The starting design was an antibody Fv with no reliably predicted position on its target, a KTSC domain-containing protein from the Klebsiella/Raoultella group. Binding was never measured; all structures and outcomes here were computed.

Target: MDHQPVKSSRIASIAYDEASGILEIRFHDATTLRYEKVPERIYRLFLQVVSKGRFYDGVIKGKFTEHRGSSR

Starting design: VH: QVQLVQSGAEVKKPGASVKVSCKASGYTFTSYYIHWVRQAPGQGLEWMGYINSDSGNTKYAQNFQDRVTMTRDTSISTAYMELSRLRSDDTAVYYCARSYLPGGVELGMDYWGQGTTVTVSS VL: DIVMSQSPSSLSASVGDRVTITCKSSQSVLFSKLGLNLLAWYQQKPGKSPKLLIYWADFLQSGVPDRFSGSGSGTDFTLTISSLQPEDFATYYCQQYYKGDTFGQGTKLEIK

Modelled complex:
């Protein structure tokens, strides 16, 4: 996925795949999280807001299903 | 684990004042506004105002502007609402509720206190 | 001040029914810079605090069942319950938070 760097103390970059609705967030601590069924409108807002960390905590975290990849 | 815990019920006479407290826990207090909303018996919700928990800046509904004071103490994560010159029609349940600090992305009032019953009778 | 008007004031419905409640604002609540309608819906049961259901007119709060949905834009908004459950009997309020904060007068939903 093509990541866009962002200005944030917590988040390094974000990526969005329009076809799958998957939002991917890379944190400065090297953690990467993926969220399913994220509307493109939410990704566009995420790019626009001043505080990426606050947007993540209030809008993304716990609101969309985390995409954890395959498991047994 | 977000909680807003309000002070207990109050009985007041007309002309007195009441001060209700709202203690927050489980989140960063200074990242949110605290709103005060009241509900008279059998009536709807009436917004009274908010305080920015970080700056202390307030905005009051017009019909409360001259009687309400909202304050907070960040050291104990507590907001206060004081209503003066009480009348019998101020009898209501008073709620505190949090929302995001304004900046273009507001999510409404996602957590509410349990309410504080204030009865004003002669 | 932006005045919020709800319709109907009360209604009776049966479990399994589809229910709609409308809310009209005296002014647009669209924050056009971000394309967001700053409107929320709350559920309140007797003796309990209100519970947030929907924000931004159409975005479901975490933990709220997906039988609840919101729609509308600008001045005209609708809350829909697609298949009414026994726990849905309550009073519902809309609220704008675009300019100040104002609530609708409420809609009481009763079991038939």
């Amino acid at each position: 996925m093509d990541h866009q760097p962002v200005k944030s103390s917590r988040i390094a970059s974000i990526a969005y795949d329009e076809a799958s609705g998957i939002l991917e967030i890379r944190f400065h601590d090297a953690t990467t999280l993926r969220y399913e069924k994220v509307p493109e409108r939410i990704y566009r807002l995420f790019l626009q807001v001043v505080s990426k960390g606050r947007f993540y905590d209030g809008v993304i975290k716990g609101k969309f299903t985390e995409h954890r990849g395959s498991s047994r | 684990q977000v909680q807003l815990v309000q002070s207990g019920a109050e009985v007041k006479k007309p002309g007195a004042s009441v001060k209700v407290s709202c203690k927050a826990s489980g989140y960063t207090f200074t990242s949110y506004y605290i709103h005060w909303v009241r509900q008279a018996p059998g009536q709807g919700l009436e917004w009274m105002g908010y305080i920015n928990s970080d700056s202390g800046n307030t905005k009051y509904a017009q019909n409360f502007q001259d009687r309400v004071t909202m304050t907070r103490d960040t050291s104990i994560s507590t907001a206060y609402m004081e209503l003066s010159r009480l009348r019998s029609d101020d009898t209501a349940v008073y709620y505190c509720a949090r929302s995001y600090l304004p900046g273009g992305v507001e999510l409404g009032m996602d957590y509410w206190g349990q309410g504080t019953t204030v009865t004003v009778s002669s | 001040d932006i005045v919020m008007s709800q319709s109907p004031s009360s209604l009776s419905a049966s479990v399994g029914d589809r229910v709609t409640i409308t809310c009209k604002s005296s002014q647009s609540v669209l924050f056009s810079k971000l394309g967001l309608n700053l409107l929320a819906w709350y559920q309140q049961k007797p003796g309990k605090s209100p519970k947030l259901l929907i924000y931004w007119a159409d975005f479901l709060q975490s933990g709220v069942p997906d039988r609840f949905s919101g729609s509308g834009s600008g001045t005209d908004f609708t809350l829909t319950i697609s298949s009414l459950q026994p726990e849905d009997f309550a009073t519902y309020y809309c609220q704008q938070y675009y300019k100040g904060d104002t609530f609708g007068q409420g809609t009481k939903l009763e079991i038939k």

Residues are numbered sequentially along each chain, and those marked heavy or light belong to the antibody. Each round was compared with the parent sequence, the best design up to that point.

The first round tried light D58W in CDR-L2, where the aspartate had no assignable contacts. With this swap, predicted binding loosened, and it was dropped. The variant had no dependable pose either, so the structure offered no explanation.

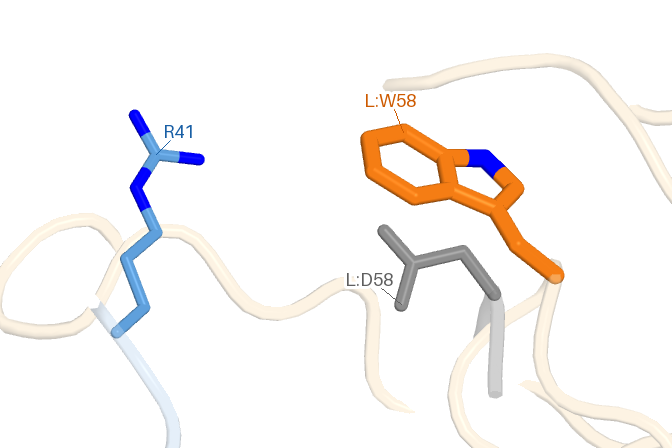
Light D58W near target Arg41, with the old side chain gray, the new one orange and the target blue. The close-ups each come from a single predicted structure, whose polar contacts are dashed; a bond that most other predictions lack is treated as absent in the text.

Round two combined heavy G103A in CDR-H3 with light L34Y in CDR-L1, neither old residue having a defined partner. Next to the parent sequence, this variant was predicted to bind better, and both swaps were kept. A pose emerged with light Tyr34 against target Leu45, Gln48 and Val49, while heavy Ala103 made no consistent contact. The ring plausibly suited that largely nonpolar patch, though this round could not separate the two swaps.

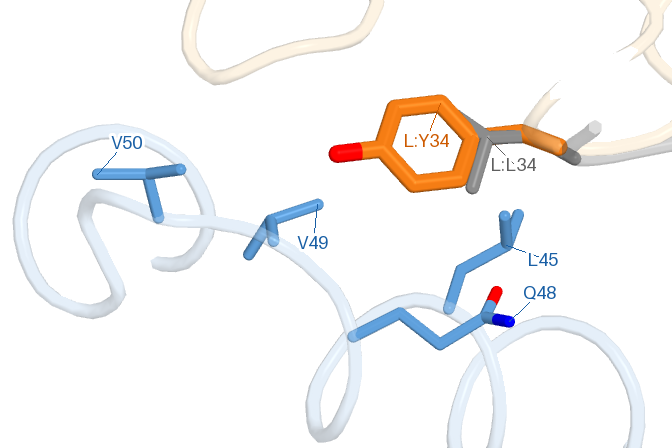
Light L34Y with target Leu45, Gln48, Val49 and Val50.

Light L36Q replaced a CDR-L1 leucine resting on target Leu45. The predicted effect was neither stronger nor weaker binding, so leucine stayed. Glutamine still touched Leu45 and hydrogen-bonded to target Arg41, but packing shifted elsewhere, with light Phe59 leaving that arginine. Gains and losses may have cancelled.

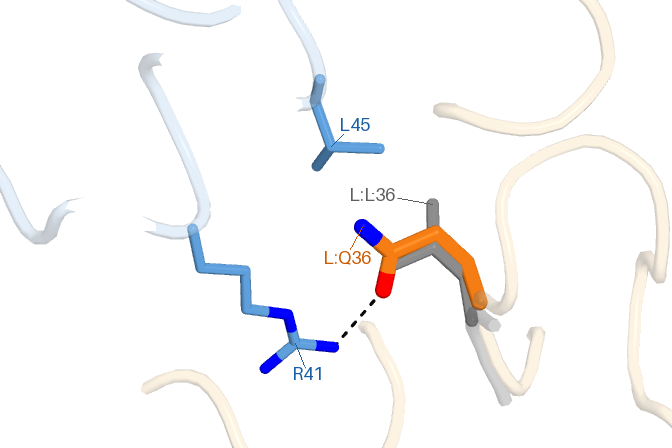
Light L36Q with target Arg41 and Leu45.

Round four paired light L36Y with light D58E, changing that same leucine and an aspartate now salt-bridged to target Arg41. This made a far weaker predicted binder than the parent sequence, and neither swap was kept. The pose became uncertain. A bulkier ring or a longer acid might have fitted poorly, but the two effects could not be told apart.

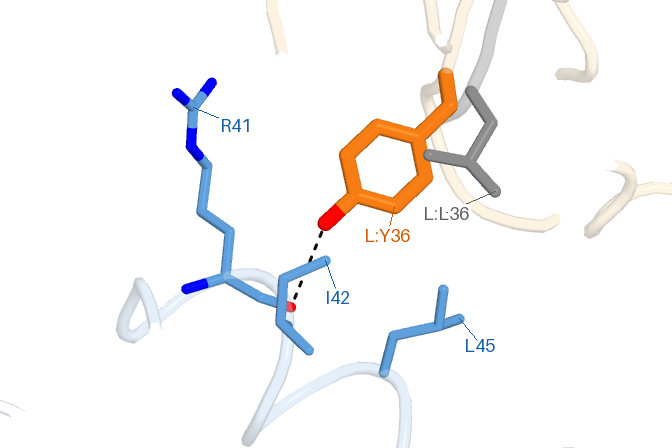
Light L36Y with target Arg41, Ile42 and Leu45.

Light D58T then changed the salt-bridging aspartate alone. Predicted affinity was far lower, and aspartate stayed. The antibody again had no trustworthy placement. Threonine is neutral, so losing the charge pairing with target Arg41 was a likely cause.

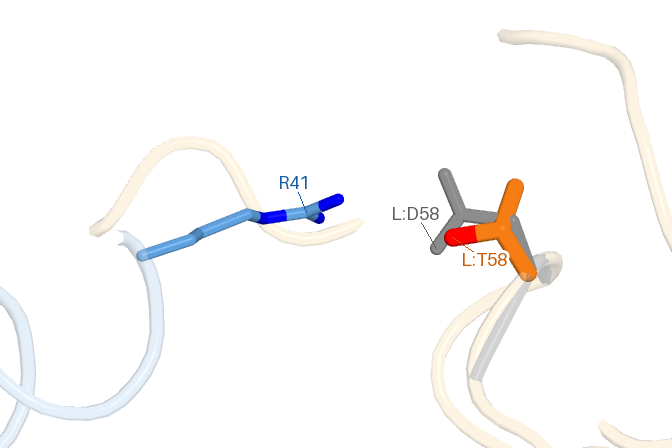
Light D58T, laid onto the earlier design's pose, with target Arg41.

In round six, heavy P102F replaced a CDR-H3 proline that only grazed target Arg54. With phenylalanine there, modelled binding tightened, and the swap was carried forward. The ring lay against target Val49, Arg54 and Phe55, and light Lys33 gained a backbone hydrogen bond with target Gln48. The larger side chain probably covered hydrophobic surface beyond proline's reach.

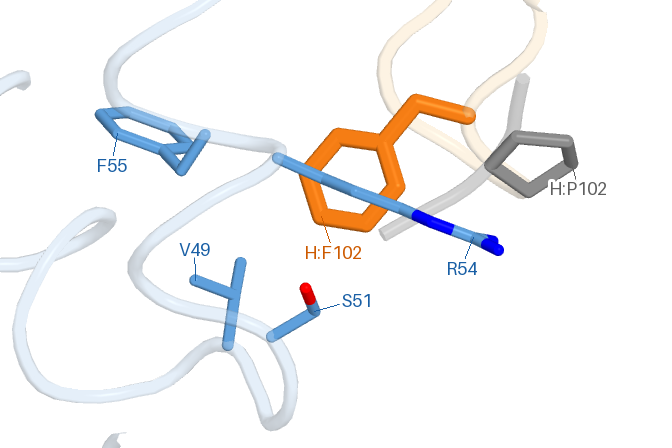
Heavy P102F with target Val49, Ser51, Arg54 and Phe55.

Light Y34Q exchanged the ring lying on target Leu45, Gln48 and Val49 for an amide. Compared with the parent sequence, the variant was expected to bind worse, and tyrosine stayed. Glutamine merely brushed those residues, and heavy Phe102 lost its packing on target Val49 and Phe55. A flexible polar side chain seemed a poor substitute for a broad ring.

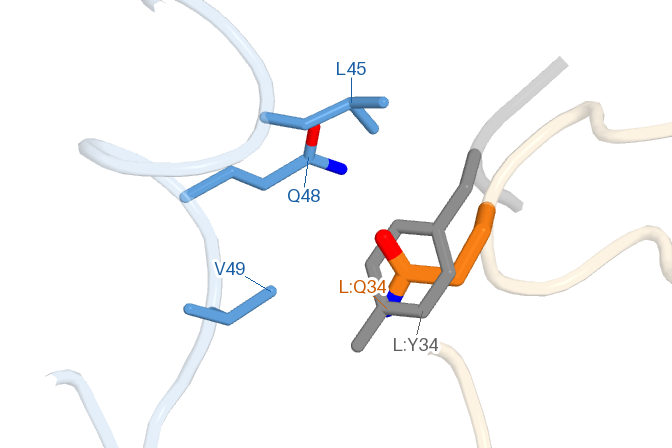
Light Y34Q with target Leu45, Gln48 and Val49.

Round eight tried heavy L101Y, at a CDR-H3 leucine with no persistent target contact. The predicted effect was stronger binding, and the swap joined the parent sequence. Tyrosine packed against target Arg54 and made a backbone hydrogen bond with it. Heavy Ser31 gained a backbone hydrogen bond with the same arginine, and heavy Phe102 reached target Val59. Aromatic rings pair well with arginine, and this one may have steadied the surrounding loops.

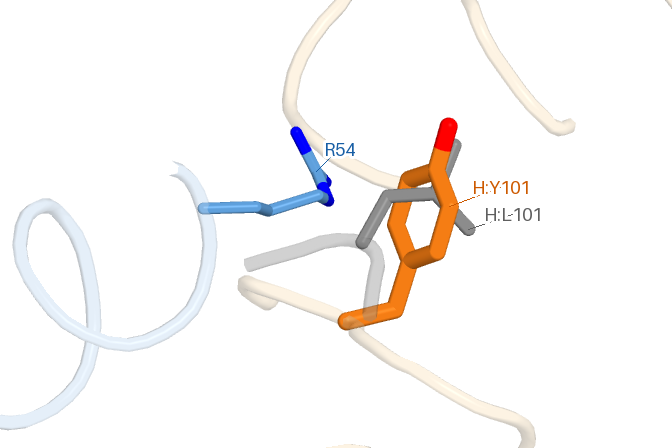
Heavy L101Y with target Arg54.

Light F59K replaced a CDR-L2 phenylalanine sitting against target Arg41 and Ile42. The result was a far weaker predicted binder, which was set aside. No reliable pose remained, presumably because lysine removed the ring's packing and brought positive charge beside the arginine.

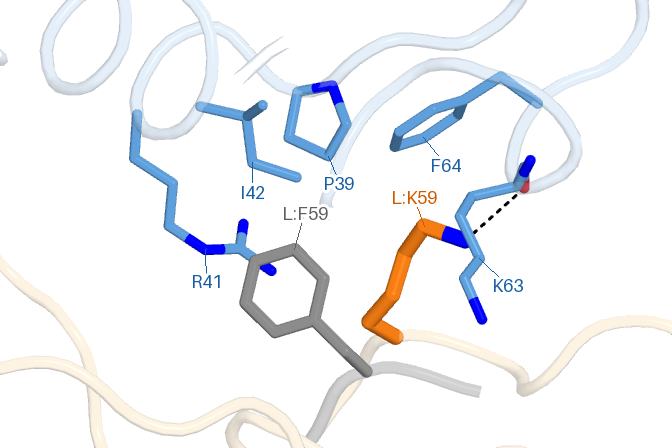
Light F59K with target Pro39, Arg41, Ile42, Lys63 and Phe64.

Round ten tried heavy Y100M in CDR-H3, where tyrosine hydrogen-bonded to the backbone of target Arg54 and lay against that residue and Gly58. Computed affinity was far lower, so tyrosine stayed. Methionine still packed against target Arg54 and Gly58 and added Asp57, but lacked the hydrogen bond. Packing alone apparently could not replace the ring and its hydroxyl.

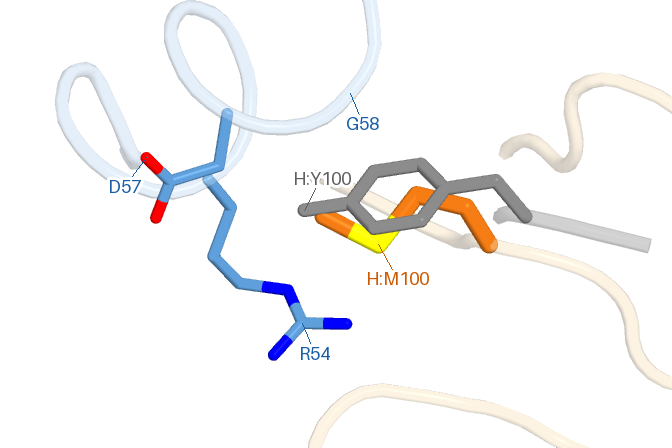
Heavy Y100M with target Arg54, Asp57 and Gly58.

Heavy Y100L and light Y34F came together, changing that same tyrosine and the one on target Leu45, Gln48 and Val49. With both introduced, predicted binding loosened, and neither was kept. Leucine preserved the packing without the hydrogen bond, while phenylalanine lost target Val49. Either loss could have mattered, and the contacts did not explain why this pair fared less badly than methionine alone.

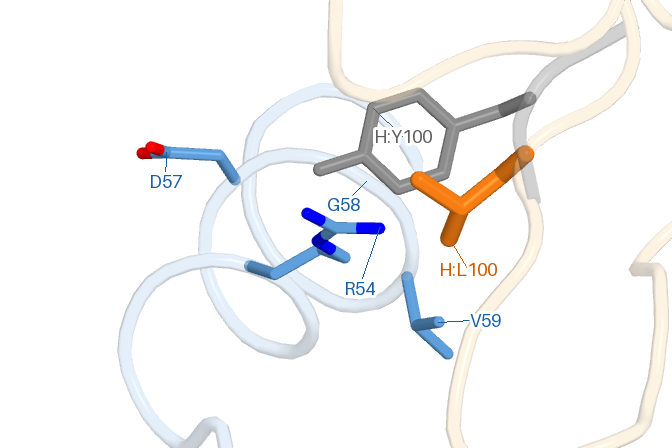
Heavy Y100L with target Arg54, Asp57, Gly58 and Val59.

Heavy Y100T put a short polar residue in place of the tyrosine bonded to target Arg54. Beside the parent sequence, it was predicted to bind far worse and was dropped. Threonine touched only target Gly58, and heavy Ser31 and Tyr101 lost their backbone hydrogen bonds with Arg54. Its hydroxyl probably could not reach where tyrosine's had.

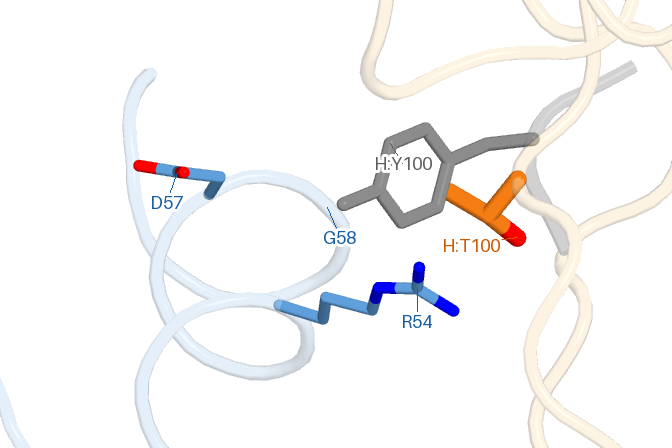
Heavy Y100T with target Arg54, Asp57 and Gly58.

In round thirteen, heavy Y101R replaced the neighboring ring on target Arg54. The predicted effect was weaker binding, and tyrosine was retained. The new arginine found no stable partner, and heavy Ser31 lost its hydrogen bond. Like leucine earlier, it lacked an aromatic face, and charge repulsion may have added to the cost.

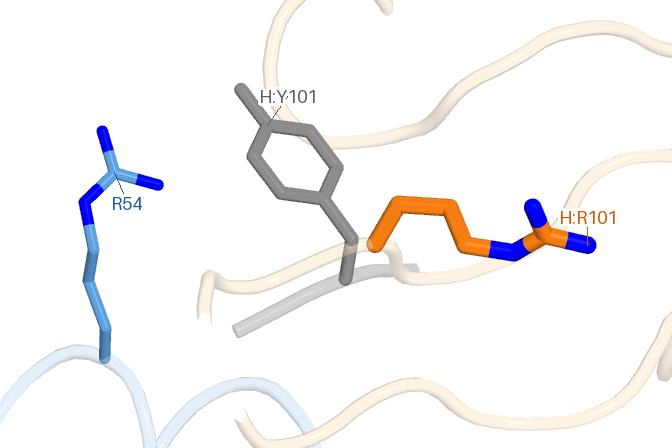
Heavy Y101R with target Arg54.

Light Y34I and light Y55A replaced the ring on target Leu45, Gln48 and Val49 and a framework tyrosine that skimmed target Lys63. The pair gave a far weaker modelled binder and was discarded. Isoleucine hardly reached target Leu45 and Gln48, and alanine made no lasting contact. This fitted a preference for a ring at light position 34, though the framework swap may have contributed.

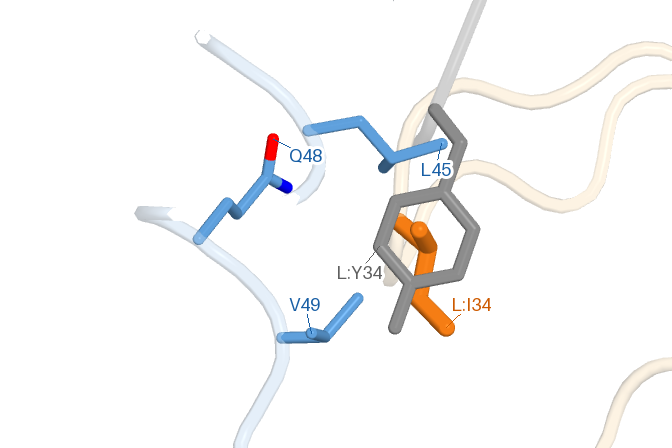
Light Y34I with target Leu45, Gln48 and Val49.

Heavy A103D changed a CDR-H3 alanine that had no regular contact with the target. Predicted affinity was higher than for the parent sequence, and the swap was kept. Aspartate hydrogen-bonded to the backbone of target Val50 and Ser51 and to the Ser51 side chain, and packed against Val50. A short carboxylate readily accepts bonds from backbone amides and hydroxyls, which probably outweighed the contacts lost elsewhere.

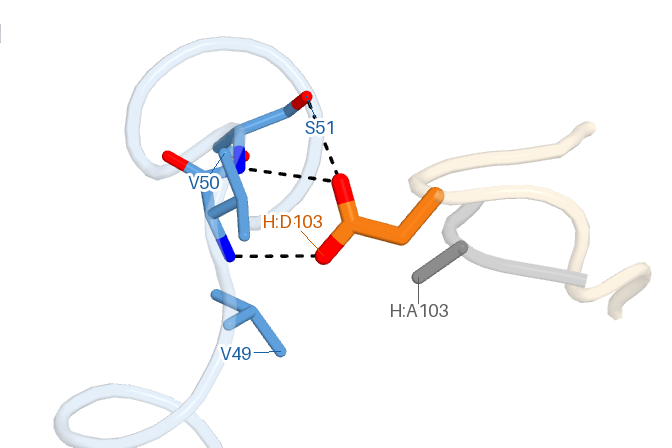
Heavy A103D with target Val49, Val50 and Ser51.

That variant was the best overall, predicted to bind far better than the start and with a confidently modelled interface. It carried heavy L101Y, P102F and G103D, plus light L34Y.

Final design: VH: QVQLVQSGAEVKKPGASVKVSCKASGYTFTSYYIHWVRQAPGQGLEWMGYINSDSGNTKYAQNFQDRVTMTRDTSISTAYMELSRLRSDDTAVYYCARSYYFDGVELGMDYWGQGTTVTVSS VL: DIVMSQSPSSLSASVGDRVTITCKSSQSVLFSKYGLNLLAWYQQKPGKSPKLLIYWADFLQSGVPDRFSGSGSGTDFTLTISSLQPEDFATYYCQQYYKGDTFGQGTKLEIK

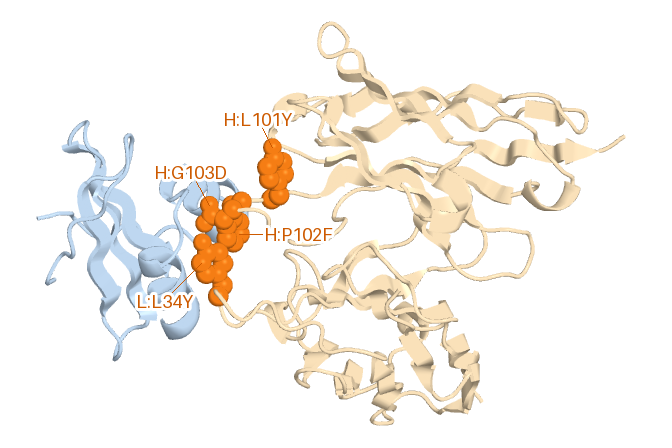
The whole final complex, with the target pale blue, the binder pale orange and side chains that differ from the start as orange spheres.

The predictions favored an aromatic CDR-H3 against the target helix around Arg54. That meant tyrosine at heavy 100 to bond to the target backbone, tyrosine at heavy 101 against the arginine, and phenylalanine at heavy 102 over target Val49, Phe55 and Val59. Aspartate at heavy 103 suited the target loop at Val50 and Ser51.

On the light chain, they favored Tyr34 over target Leu45, Gln48 and Val49, Asp58 paired with target Arg41, and Phe59 against that arginine and Ile42. Light Trp56 and heavy Leu107 added hydrophobic contact but were never varied, while light position 36 accepted leucine or glutamine. The changes to avoid, by these predictions, were trading the contacting rings for aliphatic or small polar side chains, removing the acid at light 58, and placing positive charge beside target Arg41 or Arg54.